# A nanobody against archemetzincin

The target was archemetzincin from a Bryobacterales bacterium.

Target sequence: MRRLDRRFDPQAAYDITRRQYGSALLLRRLVEAAPPGAVKILGLTEHDLFIPMLSFLFGQAQVGGVAALVSLARLRPEFHGWPPEPALLRERARKECFHELGHAFGLVHCEDRGCVMSLSTALAQVDAKRAEYCQDCQALLPRAGFGSEDQ

Starting nanobody, numbered sequentially along its chain: QVQLQESGGGLVQAGSSLRLACAATGSSLKGYIVGWYRQAPGKQRGMVAIIFDDGSTQYADSVKGRFTISRDNAKNTVYLQMNSLKPEDTATYYCHAYDLYLNVDDDDDYEYWGQGTQVTVSS

Backbone model:
Amino acid sequence: MRRLDRRFDPQAAYDITRRQYGSALLLRRLVEAAPPGAVKILGLTEHDLFIPMLSFLFGQAQVGGVAALVSLARLRPEFHGWPPEPALLRERARKECFHELGHAFGLVHCEDRGCVMSLSTALAQVDAKRAEYCQDCQALLPRAGFGSEDQ
Amino acid sequence: QVQLQESGGGLVQAGSSLRLACAATGSSLKGYIVGWYRQAPGKQRGMVAIIFDDGSTQYADSVKGRFTISRDNAKNTVYLQMNSLKPEDTATYYCHAYDLYLNVDDDDDYEYWGQGTQVTVSS
């Protein structure tokens, strides 16, 4: 994985009524920013995300595509009125990054609530699942060894 | 490409039930978030109910306990069961599908709307 020091202006994705950013447009900007030959590109943002159907989301990806996006905004304890807790934020971010990268590698939502690929619509659901793909989801990943628990 | 067709609307008395259907053609709704939205004259379009790809649901507070959204992937159809209808439920009801997995390129759409079906609840 390689960090890109590219910054882009997210204001075109901003919805002033929601005070949130549209994730689909930000994903398109990530696809455009991907270096030639990149297998996947993952964007992390501090901005709060939405899609038209939902009041918020923690992240989004193109299934089988190149781009994945994770928002740290609602993963932060301080967003919810709690003191900062960096280790908890890192654990939550790890889960959401594995979730969205799993989508980018072709995985869909899993029925196993402990699998990182299970749908989380609330922070408690993120906290309840493991930062691991279940055996069935792991078997569907490309053979080139995308595995979160060893990395 | 997905095309959505709503059905099941009509004129009913308060306290009655209706069942709306949103049938999709072109592609499976299996990976989509699907929702029912409504718009009364002079008001903004608002969410009524949504169903996720994993079957979980969310509802507007005004319809909780009275409306039930459900999905039948074999029929490629999403339903809205509306019980205990009130005059305030009078609106055009729209089906909305969002491709949660964004299986689109620059030329494809990832969200689709139906044409709407009218529900009128008389007092």

All structures and changes in binding described here were predicted by computation, not measured.

## Step 1. Y98F and Y110S

Two tyrosines in the binder's CDR3 loop were replaced. Y98 had rested against target I51, P52 and M53 and hydrogen-bonded to Q60, while Y110 had touched target A24. Carrying both changes, the binder formed a far weaker predicted interaction than the starting design, which remained the reference. No reliable pose emerged, and the two losses could not be weighed separately.

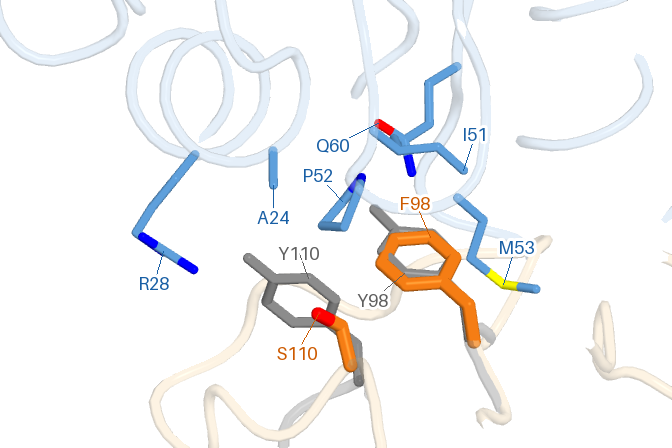
Y98F and Y110S, with old side chains gray, new ones orange, and target residues including A24, M53 and Q60 blue. The close-ups each come from a single predicted structure, whose polar contacts are dashed; the description keeps to bonds found in a majority of the models.

## Step 2. N103R

Binder N103, in CDR3, had only grazed target V63. Following N103R, the binder was predicted to bind more strongly and became the reference. The arginine merely brushed target Q62, but binder L102 gained a backbone hydrogen bond to that residue. The benefit may therefore have come indirectly, from a better-seated loop.

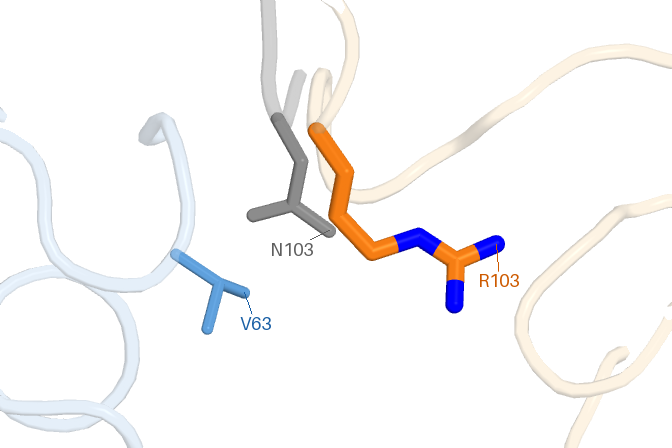
N103R beside target V63.

## Step 3. Y101S

Binder Y101 had lain against target V63, H103 and V108, hydrogen-bonded to H109, and paired its backbone with that of V63. With serine introduced, the computed verdict was severe impairment, and the change was dropped. The binder could not be placed with confidence, suggesting that this interface had too little other support to spare the tyrosine's contacts.

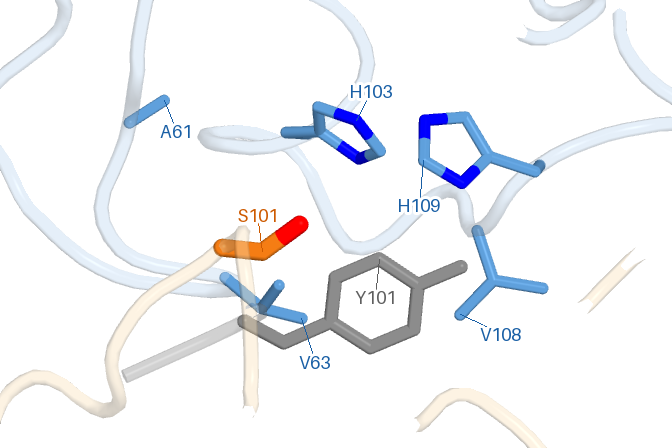
Y101S with target V63, H103, V108 and H109.

## Step 4. D108W and E111D

In the binder's CDR3, D108 had lacked a lasting contact, and E111 had leaned on target P52. Modelling indicated that making both changes would improve binding, and the variant became the reference. W108 lay against target L27, R28, V31 and Q62, binder D106 gained a backbone hydrogen bond to target R28, and D111 scarcely reached target P52. Covering a partly nonpolar helix face with a broad ring plausibly helped, although neither change was tested alone.

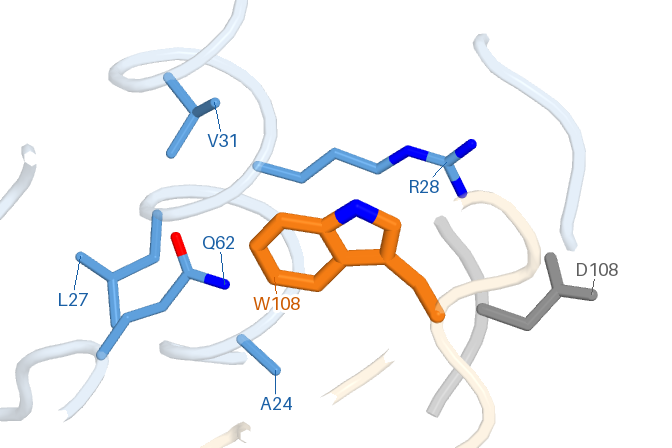
D108W with target L27, R28, V31 and Q62, the old binder overlaid on the new pose.

## Step 5. Y98F

This change removed only the hydroxyl of binder Y98, which had bonded to target Q60 while the ring touched I51, P52 and M53. It greatly weakened predicted affinity and was not kept. The pose shifted, leaving F98 without a stable contact. Binder I50 left target M53, and binder L100 and Y101 lost hydrogen bonds to target Q60 and H109, respectively. The hydroxyl apparently helped hold the whole interface in register.

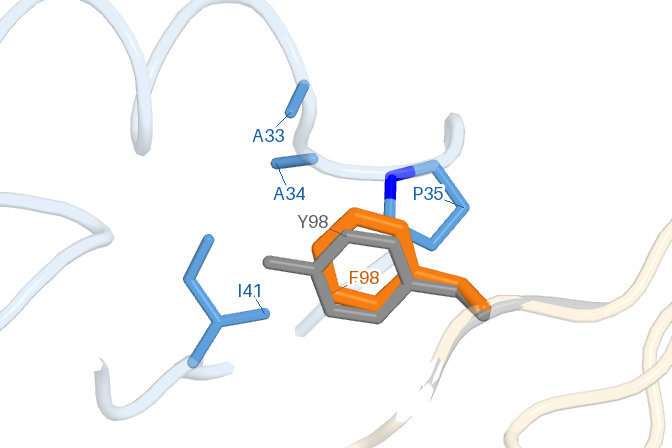
Y98F with target A33, A34, P35 and I41, the old binder overlaid on the new pose.

## Step 6. G31L, I33F, D54E and Y101S

In the binder's CDR1, G31 had made no persistent contact and I33 had touched target M53. In CDR2, D54 had formed a salt bridge with target R113 and touched L119. Binder Y101 had engaged target V63, V108 and H109. Carrying all four changes, the binder formed a stronger modelled interaction and became the reference.

L31 met target V108, and F33 spanned target I51, M53, L54 and H109. E54 preserved the aspartate's contacts, and S101 kept the backbone bond to target V63. Binder D111 settled against target P52, while binder Y37, Y98 and L100 lost contacts with target M53, P52 and Q60, respectively. The larger CDR1 side chains may have taken over V108 and H109 from the tyrosine, explaining why serine was now tolerated, but no single change could be credited.

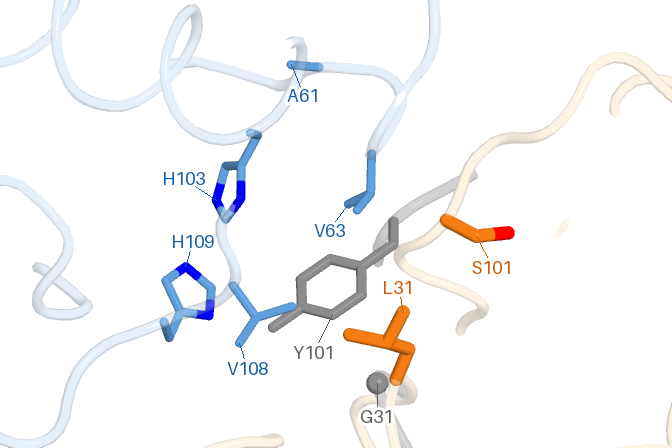
Y101S and G31L with target V63, V108 and H109.

## Step 7. S101R and Y110R

Binder S101 had shared a backbone bond with target V63, and Y110 had touched target A24. Following these changes, the binder was expected to bind much more weakly, so the reference stood. R101 lost the bond, and R110 only skimmed target L27, Q60 and A61, though binder Y37 regained target M53. Either long, charged side chain may have been a poor fit for these uncharged surfaces.

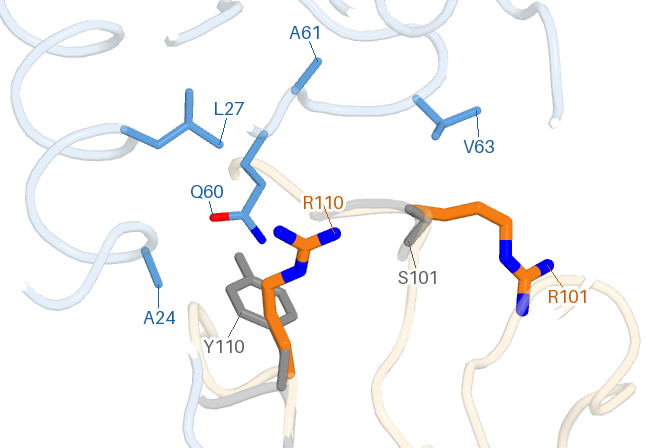
S101R and Y110R with target A24, L27, Q60 and V63.

## Step 8. Y98K and S101T

Binder Y98 had touched target I51 and M53 and bonded to Q60; S101 had held the backbone of target V63. With lysine and threonine introduced, the predicted verdict was a large impairment, and both were discarded. No dependable pose was found. Loss of the tyrosine was the likelier cause, given step 5, although this pair did not isolate it.

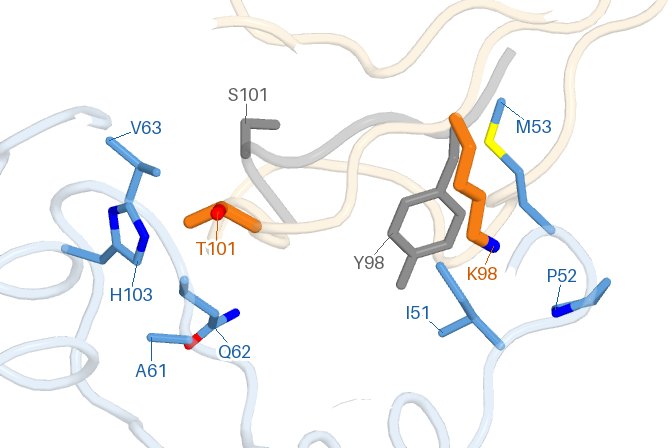
Y98K and S101T with target I51, M53 and V63.

## Step 9. A97Y, S101V, L102V and W108D

Binder A97 had grazed target M53, and S101 had bonded to target V63. Binder L102 had contacted target L27, Q60 and Q62, and W108 had covered target L27, R28 and V31. Modelling indicated that these changes would badly compromise binding, and none was retained. The pose was too uncertain to interpret. Trading tryptophan for a charge beside nonpolar helix residues was one of several possible causes.

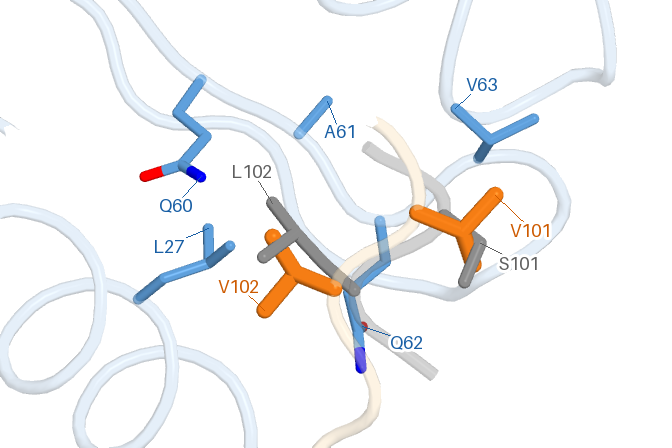
L102V and S101V with target L27, Q60, Q62 and V63.

## Step 10. L100I

Binder L100 had made only glancing contact with target A61 and V63. Its replacement by isoleucine left predicted affinity about as it was, and the reference was unchanged. I100 brushed the same residues and target H109, while binder Y37 regained target M53. So loosely engaged a position probably had little preference between the isomers.

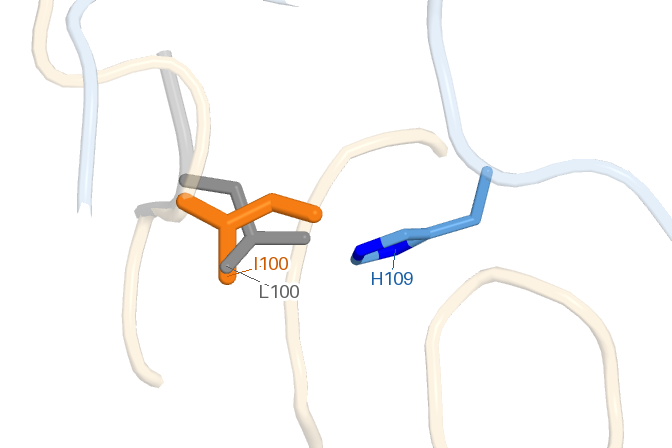
L100I beside target H109.

## Step 11. Y98I

Binder Y98 had nestled against target I51, M53 and Q60, hydrogen-bonding to the last. Carrying Y98I, the binder formed a far weaker computed interaction than the reference, which was retained. I98 reached only target M53. Binder L102 lost target L27 and its bond to Q62, although binder Y110 gained target P52. Nonpolar bulk apparently could not replace the tyrosine's reach and polar tip.

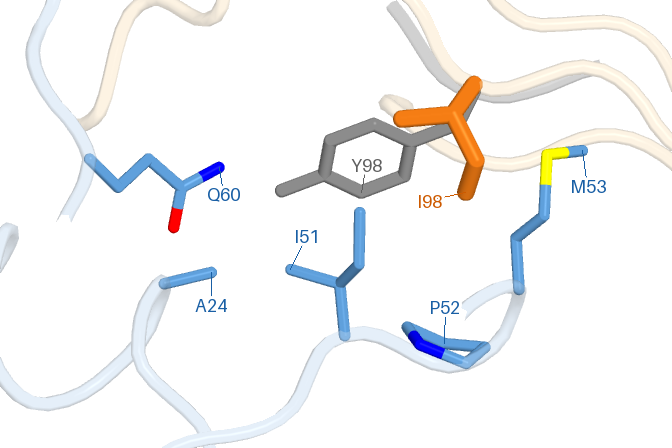
Y98I with target I51, P52, M53 and Q60.

## Step 12. D53G

Binder D53, in CDR2, had both touched and hydrogen-bonded to target H109. Following D53G, the binder was predicted to bind far more weakly, and the aspartate stayed. No trustworthy pose remained. Glycine removed the histidine's polar partner and may also have loosened the loop.

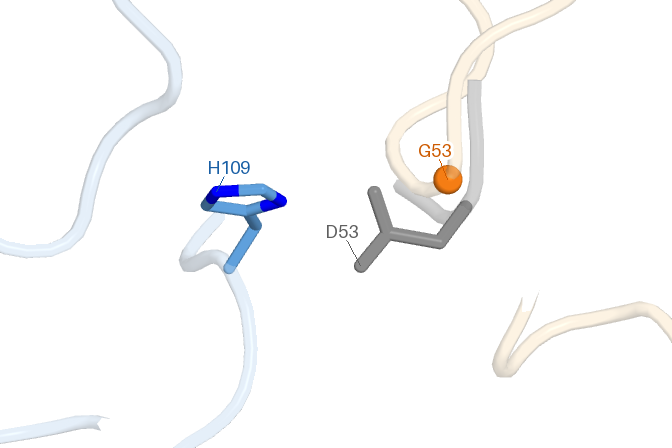
D53G beside target H109.

## Step 13. F52W and L102Y

Binder F52 had rested on target L54, L119 and T121, and L102 on target L27, Q60 and Q62. With both larger residues introduced, the modelled verdict was severe impairment, and the reference stood.

W52 added target H109, while Y102 lay against target Q62, G64 and G65 and formed a backbone bond with V63. Binder Y37 and Y110 gained hydrogen bonds. However, the salt bridge from E54 to target R113 disappeared, and binder L31 and H96 lost target V108 and P52. The extra bulk may have displaced contacts more valuable than those it created.

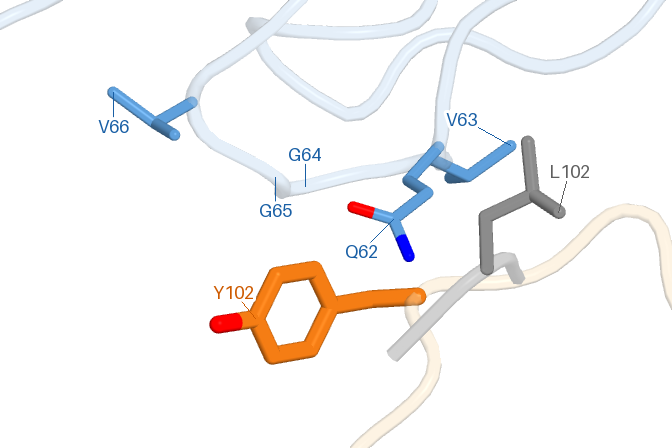
L102Y with target Q62 through V66, the old binder overlaid on the new pose.

## Step 14. S101T

Binder S101 had paired its backbone with that of target V63. Modelling indicated that threonine would leave binding essentially untouched, and the reference kept serine. T101 made the same bond, so the extra methyl group was apparently accommodated. This further implicated Y98K in step 8.

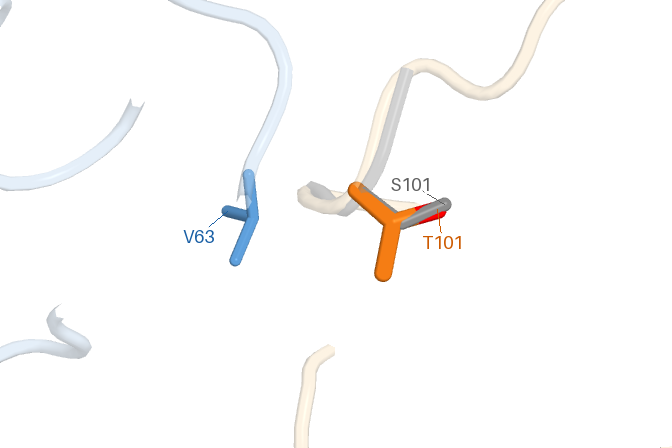
S101T beside target V63.

## Step 15. V34A, Y98F, L102V and D111K

Binder V34 had grazed target M53, and Y98 had engaged target I51, M53 and Q60. Binder L102 had touched target L27, Q60 and Q62, and D111 had met target P52. The combination sharply weakened predicted affinity and was set aside. No clear pose was available to explain this, but Y98F was a likely contributor, having been damaging alone.

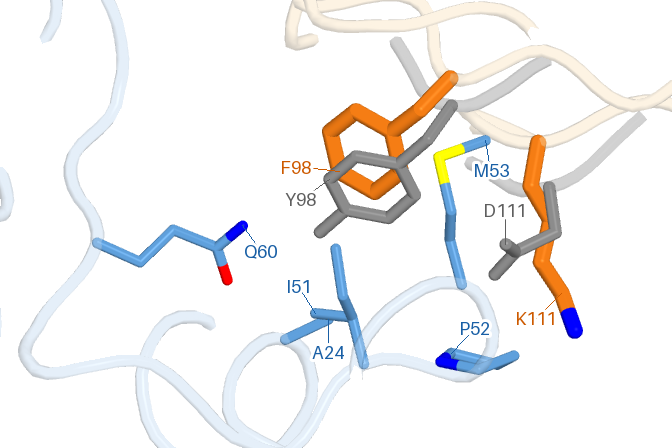
Y98F and D111K with target I51, P52, M53 and Q60, the variant overlaid on the reference pose.

## What the predictions favored

The best design came from step 6 and was predicted to bind far better than the start, with a confidently modelled interface. It carried G31L, I33F, D54E, Y101S, N103R, D108W and E111D.

Final sequence: QVQLQESGGGLVQAGSSLRLACAATGSSLKLYFVGWYRQAPGKQRGMVAIIFDEGSTQYADSVKGRFTISRDNAKNTVYLQMNSLKPEDTATYYCHAYDLSLRVDDDWDYDYWGQGTQVTVSS

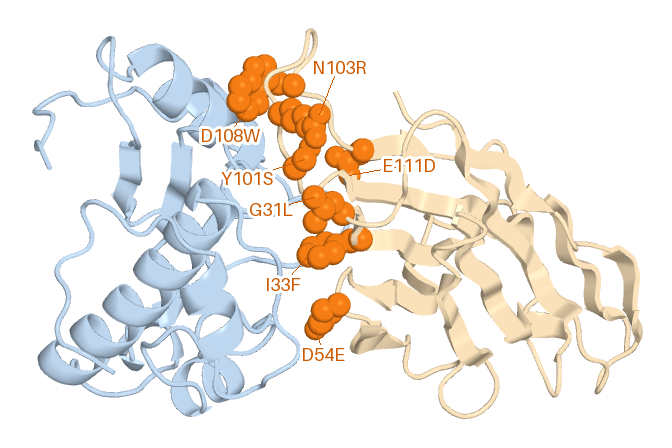
The final complex, with the target pale blue, the binder pale orange, and side chains that differ from the start as orange spheres.

The predictions favored rings around the target's I51–L54 loop, supplied by binder F33, F52, H96 and especially Y98, whose hydroxyl reached target Q60. Acidic residues at binder positions 53 and 54 suited target H109 and R113. Nonpolar L31 covered target V108, while L102, W108 and Y110 met the target helix from A24 to V31, though these positions were only changed in combinations. Arginine was favored at binder position 103 despite little direct contact.

Binder position 100 accepted leucine or isoleucine. Position 101 accepted serine or threonine, with its backbone bond intact, once the other changes of step 6 were present. The predictions argued most clearly against replacing binder Y98 or removing the side chain of D53. On the less specific evidence of paired changes, they also disfavored arginines at 101 and 110 and extra bulk at 52 and 102.